Designing an antibody Fv against Synechocystis PurS

The starting design is an antibody Fv that sits across a helix and the neighbouring strands of PurS, a subunit of phosphoribosylformylglycinamidine synthase from Synechocystis sp. All structures and binding effects here are computed, not measured.

Target sequence: MADSPVRPSMSHSYHCRIYVTLRPSVLDPAGTAVQSGLQQLGYDGVSQVRIGKYIELTLEAPDEATASQQLDTMCDQLLANTVIENYCFEITALEGAVTP

Starting design: VH: EVQLVESGGGLVQPGGSLRLSCAASGFSFYLYTMNWVRQAPGKGLEWVGEIKYKARSYTTHYAESVKGRFTISRDDSKNSLYLQMNSLKTEDTAVYYCARELNPYVRTTDEDERDDPWGQGTTVTVSS VL: DIVMTQTPLSLSVTPGQPASISCKSSQSLEWMPGIYLLNWVLQKPGQSPQRLIYEASNRDSGVPDRFSGSGSGTDFTLKISRVEAEDVGVYYCMQYLDPMTFGQGTKLEIK

The predicted pose of the binder on its target:
């Protein structure tokens, strides 16, 4: 039987969107290759192609500030290479995440 | 009410010491790099130093003019920022402000987390 | 350190006329695409500084819409469409990509 116990108090679910890009000073060979390919296809007005990562995840935390701190740590530790990349993220509380 | 309140300024002779405090309220203090900024009489704003937050290992950096003489610290449990000033010079005479740096890693819609409070500052006068 | 260069350093404007202040940085202030870590700050006479614009182009709450910020990369501009007497003071651009640095300031006066 799934018990109906007292759950740990006040935990909320957050949808996290993480954007990771190379710093502007870092060369982007993949971006350059895409730019060249588009120009060869006739799109001569294309320049400055940059390629990054978009990551989504769900995070359980007691509040948005704590979720933000945890997500920042996860990005610094794993999701981004902070030597050559910058990142930012958005956190949105999921519907029904707040329980009385 | 997002607020920063500086205190601890005063009159001191060259070679003396002072400790400034900054009390923060109304925002998640532990998520932000904090800065000390000063303004000498009749002059522009001058950065003094910074202390990063826990996720950035509380790393500190200082303007060359104060390096080795000033020490920045923080206490996240008290929402407080400190500036220990030693070996004070007449050139250190200024109004000292604490300033919150926006966190470039976080995109938030919470106005309190994007507000930019400035206090009245605290005046340090180094004179013989 | 990133050097911030403001021009002009002083500006005298007839009320109701536009004003424009330029700020140039010694390197790009881009953090993420379209996000530049540059603020505009006003210090009115006898008062503490107050931020007007954050991330180059976003007005802070309570800042009149006659103030606008624009620019990208290393070149940024603050415009006041119609200067009013209450706009007098010193305007600073500042960046926080590297250790925080300020421009020299632009003093705005009414003539």

Numbering is sequential along each chain and follows no antibody scheme. On the helix, heavy-chain Tyr30 rests against target Gln69, and heavy-chain Leu31 against target Ala65 and Gln69. Heavy-chain Arg56 forms a salt bridge with target Asp72 and a hydrogen bond with target Tyr87. Heavy-chain Tyr105, Val106 and Arg107 run along a strand, with the tyrosine and arginine pairing backbone to backbone with target Phe89. Light-chain Trp31 hydrogen-bonds to target Asn86 and Tyr87, while light-chain Met32 lies across target Tyr19, Thr21, Asn86, Tyr87 and Cys88. Each variant is built on the best design so far, called the working design, and compared with it.

1. Versus the starting design, heavy-chain Tyr30His and Val106Trp with light-chain Trp31Ser are predicted to bind far worse. No reliable pose emerges, so the new contacts are unknown. Tryptophan may crowd the space valine occupies against target Phe89, and serine removes a large ring beside target Asn86, but no single edit can be blamed.

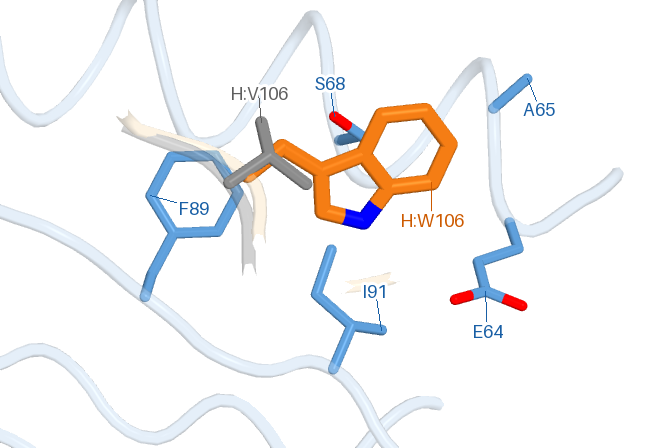
Heavy-chain Val106Trp near target Ser68, Phe89 and Ile91, with the old side chain gray, the new one orange and target residues blue. Here and below, any dashes link polar atoms that lie close in one sampled model; the description keeps to bonds found in a majority of the models.

2. With heavy-chain Tyr30Phe and Ala55Thr in place, the binder is expected to bind far better. Phenylalanine keeps target Gln69 and adds Ala65. Threonine packs against target Asp72 and Asp76, where alanine only grazes Asp72. Heavy-chain Leu31 also reaches target Ser68, and heavy-chain Arg56 gains a salt bridge to target Asp76. A closer fit along the helix is the likely reason, and both edits enter the working design.

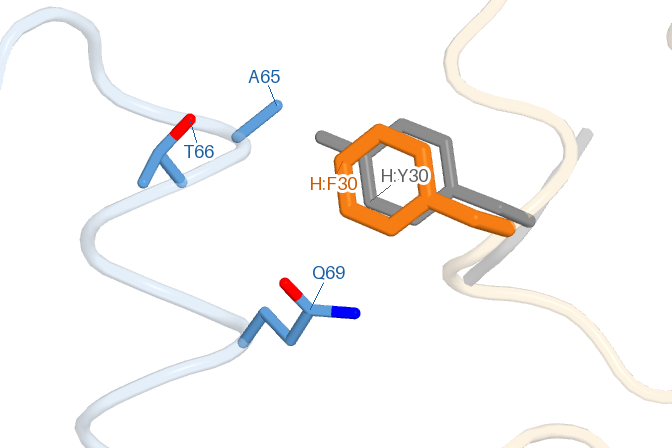
Heavy-chain Tyr30Phe beside target Ala65, Thr66 and Gln69.

3. The computed consequence of heavy-chain Phe30Val, Leu31Phe and Arg107Trp is greatly weakened binding. Valine loses target Ala65 and hardly reaches Gln69, while the new phenylalanine meets the same residues as leucine. Tryptophan keeps the backbone bond to target Phe89 but gives up arginine's packing on Cys88 and Phe89. Thinner contact on both helix and strand probably contributes.

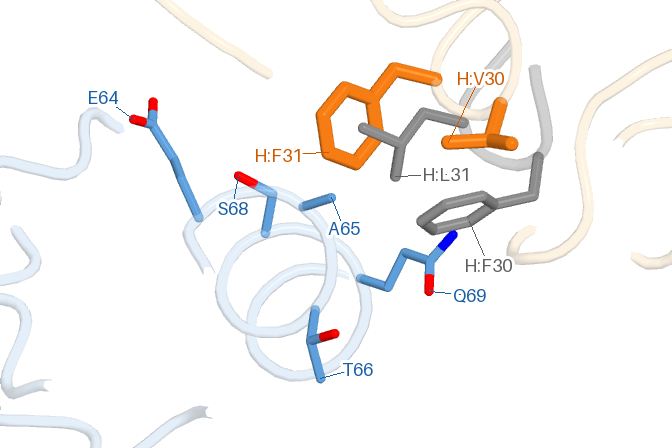
Heavy-chain Leu31Phe and Phe30Val beside target Ala65, Ser68 and Gln69.

4. For predicted binding, heavy-chain Val106Ile and Thr108Asn with light-chain Pro99Leu are about neutral. Isoleucine sits on target Phe89 as valine does. Threonine only brushes target Glu64, whereas asparagine packs against Glu90 and hydrogen-bonds to the Ile91 backbone. The light-chain position makes no lasting contact either way. Heavy-chain Thr55 loses target Asp76, perhaps offsetting the gain, and the edits are not kept.

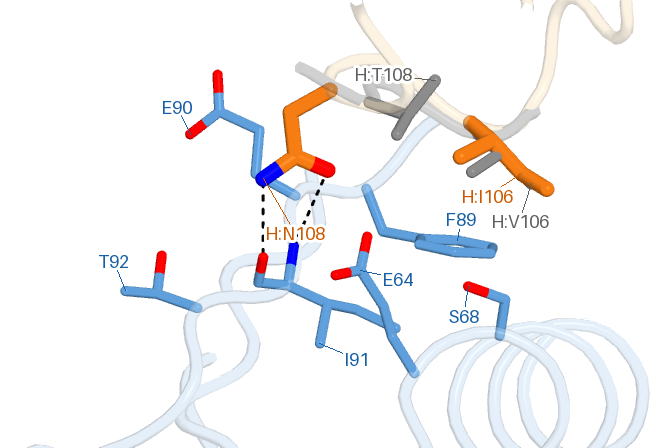
Heavy-chain Thr108Asn and Val106Ile near target Phe89, Glu90 and Ile91.

5. Carrying heavy-chain Tyr105His and Thr108Asn, the binder forms a modelled interaction that roughly matches that of the working design. Histidine retains tyrosine's contacts and adds a hydrogen bond to the target Tyr87 backbone, and asparagine again reaches target Ile91. However, heavy-chain Arg107 leaves target Glu90, and heavy-chain Asp110 gains a backbone hydrogen bond to target Glu64 while bringing like charges together. Neither edit is carried forward.

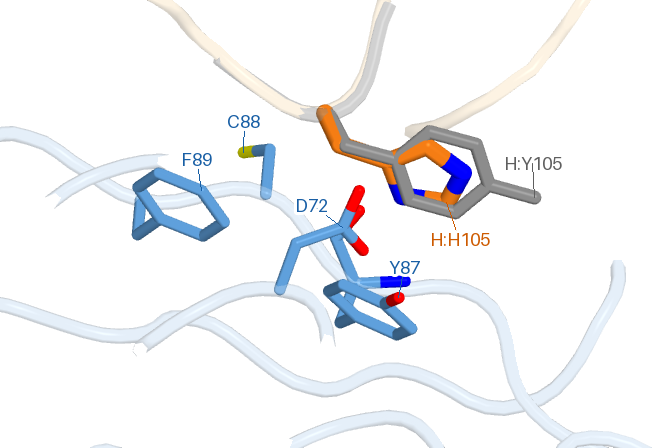
Heavy-chain Tyr105His among target Asp72, Tyr87 and Phe89.

6. The variant with heavy-chain Tyr105His and Asp110Pro is predicted to behave much like the working design, which stays unchanged. Histidine repeats its bond to the target Tyr87 backbone, and neither aspartate nor proline holds a steady contact. An extra hydrogen bond may bring little because both partners must first give up water.

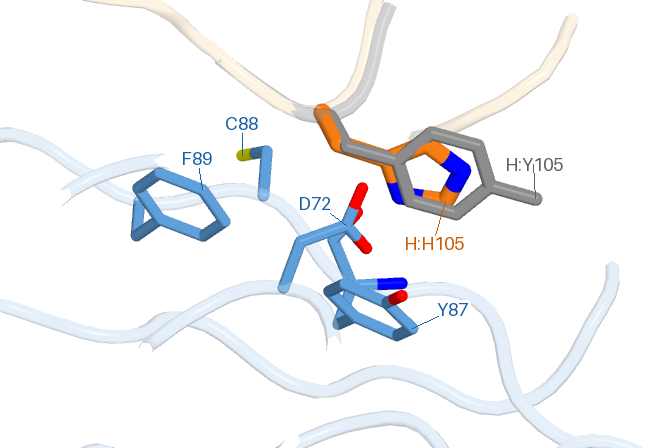
Heavy-chain Tyr105His beside target Tyr87, Cys88 and Phe89.

7. Versus the working design, heavy-chain Tyr32Asp and Thr108Asn are computed to bind about equally well. Heavy-chain position 32 has no stable contact before or after. Asparagine packs against target Glu90 and Ile91 and bonds to the latter's backbone, but heavy-chain Thr55 and Arg107 lose their packing on target Asp76 and Glu90, respectively. This looks like an even trade, and it is not adopted.

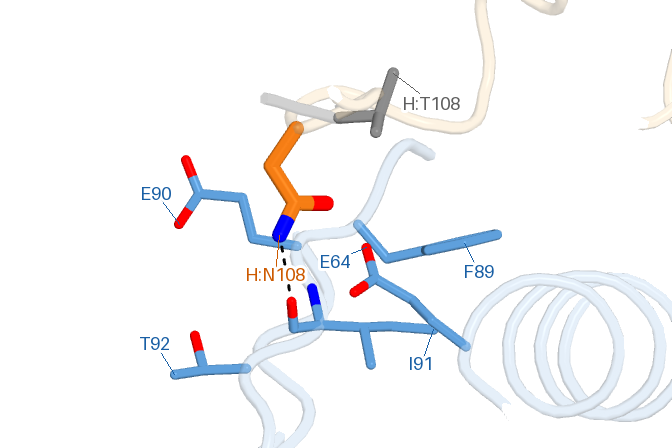
Heavy-chain Thr108Asn near target Glu64, Glu90 and Ile91.

8. With heavy-chain Thr55Leu and light-chain Met32Val in place, binding is expected to be far worse. The complex cannot be placed with confidence, so only the old contacts offer clues. Leucine would put a bulkier, nonpolar group against target Asp72 and Asp76, and valine may be too short to span methionine's patch on the strands. Either could be responsible.

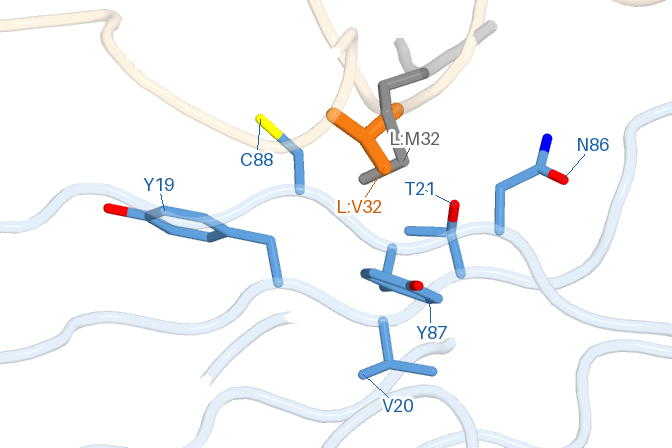
Light-chain Met32Val near target Tyr19, Thr21 and Cys88.

9. The predicted consequence of heavy-chain Tyr32Asp, Val106Ile and Thr108Asn is slightly strengthened binding. Isoleucine now touches target Ser68 as well as Phe89, bridging helix and strand. Asparagine engages target Glu90 and Ile91, and aspartate makes no steady contact. The extra packing may help, but each edit has also appeared in a neutral variant, so the credit belongs to the combination. All three join the working design.

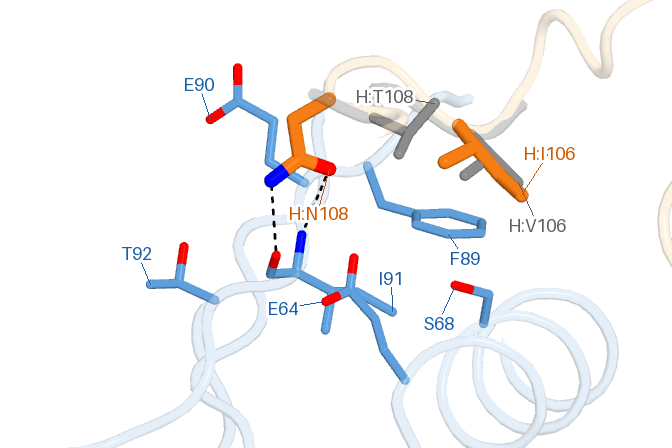
Heavy-chain Thr108Asn and Val106Ile near target Ser68, Phe89 and Ile91.

10. For modelled binding, heavy-chain Phe30Ile and Lys54Gln are strongly detrimental. Glutamine, like lysine, only skims target Gln69. Isoleucine loses target Ala65 and most of the contact with Gln69. Heavy-chain Leu31 also lets go of target Ala65 and Ser68, and heavy-chain Arg56 of target Asp76. Together with variant 3, this suggests that a beta-branched side chain cannot match the reach of the phenyl ring.

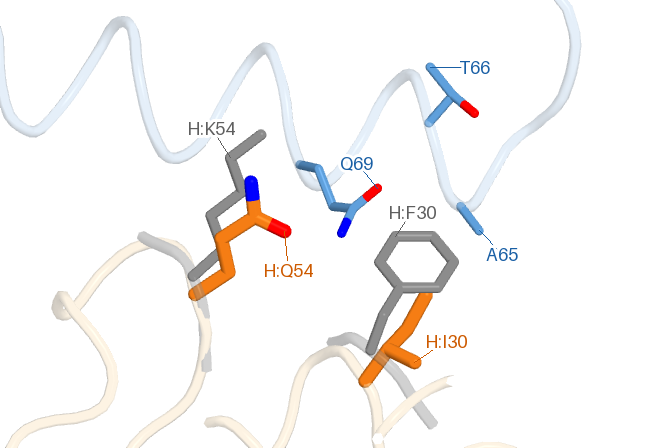
Heavy-chain Phe30Ile and Lys54Gln near target Ala65, Thr66 and Gln69.

11. Carrying heavy-chain Leu31Ser and light-chain Trp31His, the binder forms a predicted interaction far weaker than that of the working design. Serine loses leucine's hold on target Ala65, Ser68 and Gln69. Histidine keeps the backbone bond to target Asn86 and adds a hydrogen bond to Tyr87, but no longer packs against Asn86. The salt bridge from heavy-chain Arg56 to target Asp76 also disappears. Smaller polar groups seem to be poor substitutes for this hydrophobic surface.

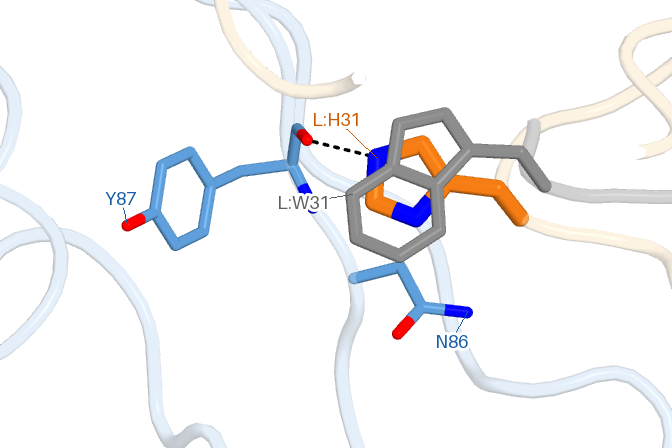
Light-chain Trp31His beside target Asn86 and Tyr87.

12. The variant with heavy-chain Arg114Ala and light-chain Trp31Phe and Asp60Ala is computed to be about equivalent to the working design. Phenylalanine preserves both the packing and the backbone bond at target Asn86, so the larger indole appears dispensable. Neither alanine site contacts the target steadily, before or after. The working design stays as it is.

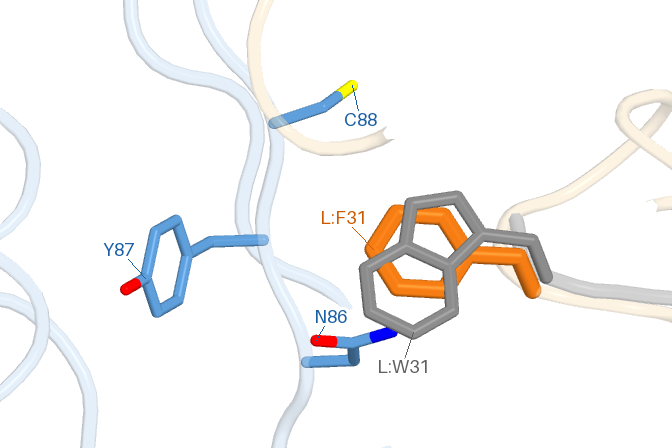
Light-chain Trp31Phe beside target Asn86, Tyr87 and Cys88.

13. Versus the working design, heavy-chain Ser57Gly and Tyr105His with light-chain Trp31Phe are predicted to bind slightly better. Histidine adds its bond to the target Tyr87 backbone, while phenylalanine keeps only the backbone bond to target Asn86. Heavy-chain Thr55 gains packing on target Thr73 and Asp76, and heavy-chain Asn103 bonds to target Asp72. Glycine, like serine, has no lasting contact but may let its loop settle against the helix, though no variant isolates this. All three edits are kept.

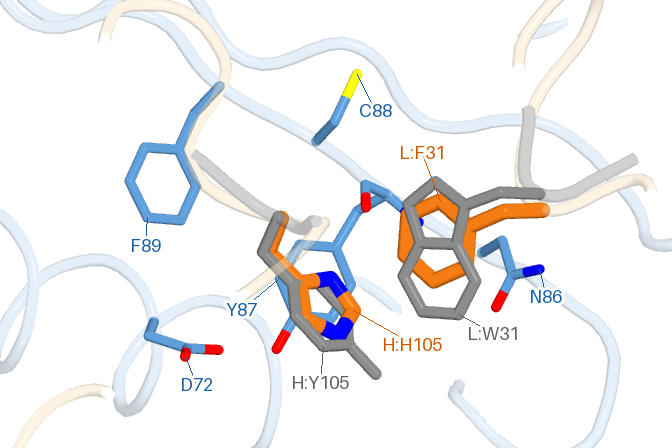
Heavy-chain Tyr105His and light-chain Trp31Phe near target Asp72, Asn86 and Tyr87.

14. With heavy-chain Lys52Arg and Thr109Leu in place, binding is expected to stay about the same. Neither position engages the target steadily with either side chain, which probably explains the result. Heavy-chain His105 gains packing on target Phe89 without evident benefit, and the edits are dropped.

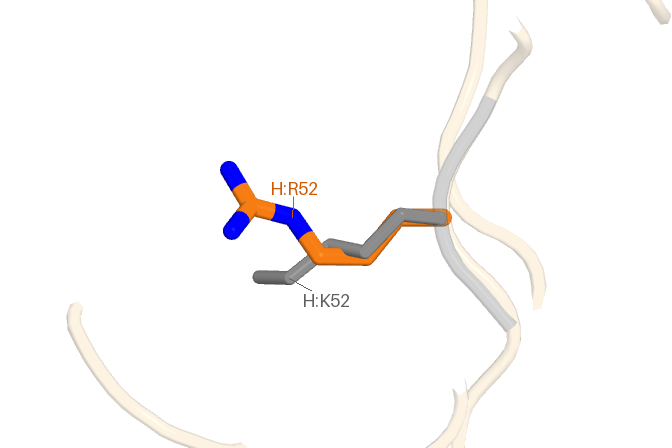
Heavy-chain Lys52Arg, with no target residue close enough to be drawn.

15. The modelled consequence of heavy-chain His105Leu and Asn108Gln with light-chain Met32Leu is greatly weakened binding. Heavy-chain Leu105 still packs on the strand but loses histidine's bond to the target Tyr87 backbone. The longer glutamine bonds to target Glu64 and abandons Glu90 and Ile91. Light-chain Leu32 loses target Tyr19 and Tyr87, perhaps because a branched side chain spreads less readily than methionine. Hydrogen bonds to target Asp72 and Thr73 also vanish, so the cause may be shared.

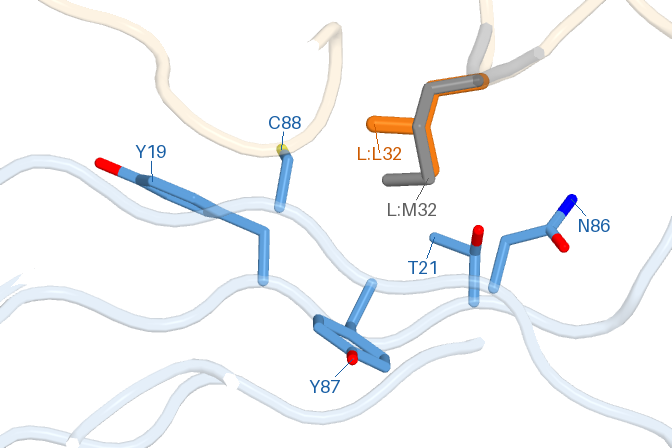
Light-chain Met32Leu near target Tyr19, Thr21 and Tyr87.

The best design overall is variant 13, predicted to bind far better than the start, with a confidently modelled interface. It carries heavy-chain Tyr30Phe, Tyr32Asp, Ala55Thr, Ser57Gly, Tyr105His, Val106Ile and Thr108Asn, plus light-chain Trp31Phe.

Final design: VH: EVQLVESGGGLVQPGGSLRLSCAASGFSFFLDTMNWVRQAPGKGLEWVGEIKYKTRGYTTHYAESVKGRFTISRDDSKNSLYLQMNSLKTEDTAVYYCARELNPHIRNTDEDERDDPWGQGTTVTVSS VL: DIVMTQTPLSLSVTPGQPASISCKSSQSLEFMPGIYLLNWVLQKPGQSPQRLIYEASNRDSGVPDRFSGSGSGTDFTLKISRVEAEDVGVYYCMQYLDPMTFGQGTKLEIK

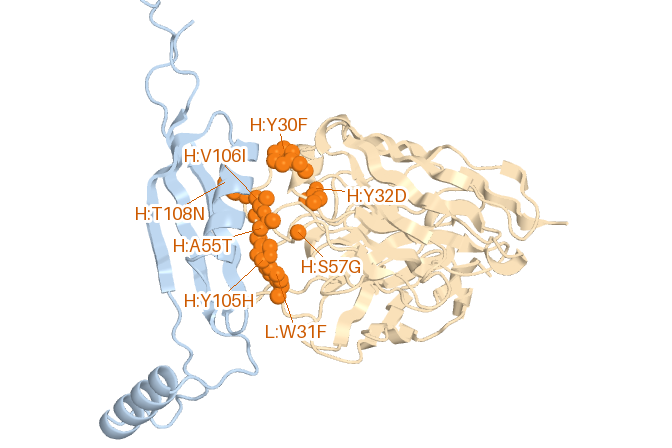
The whole final complex, with the target pale blue, the binder pale orange and side chains that differ from the start as orange spheres.

On the target helix, the predictions favor hydrophobic cover from heavy-chain Phe30 and Leu31 over target Ala65, Ser68 and Gln69. At the acidic target Asp72 and Asp76, they favor the small, polar heavy-chain Thr55 beside the positively charged heavy-chain Arg56.

On the strands, they favor backbone pairing with target Phe89 through heavy-chain positions 105 and 107, with histidine or tyrosine at 105, isoleucine or valine at 106 and arginine at 107. Heavy-chain Asn108 suits the target Ile91 backbone, though any benefit is small. Light-chain position 31 accepts phenylalanine or tryptophan, next to the long, flexible light-chain Met32.

The predictions argue against beta-branched residues at heavy-chain 30, small polar residues at position 31 of either chain, extra bulk at heavy-chain 55, tryptophan at heavy-chain 106 or 107, and branched replacements for light-chain Met32. Each of these warnings is an inference from variants carrying several edits.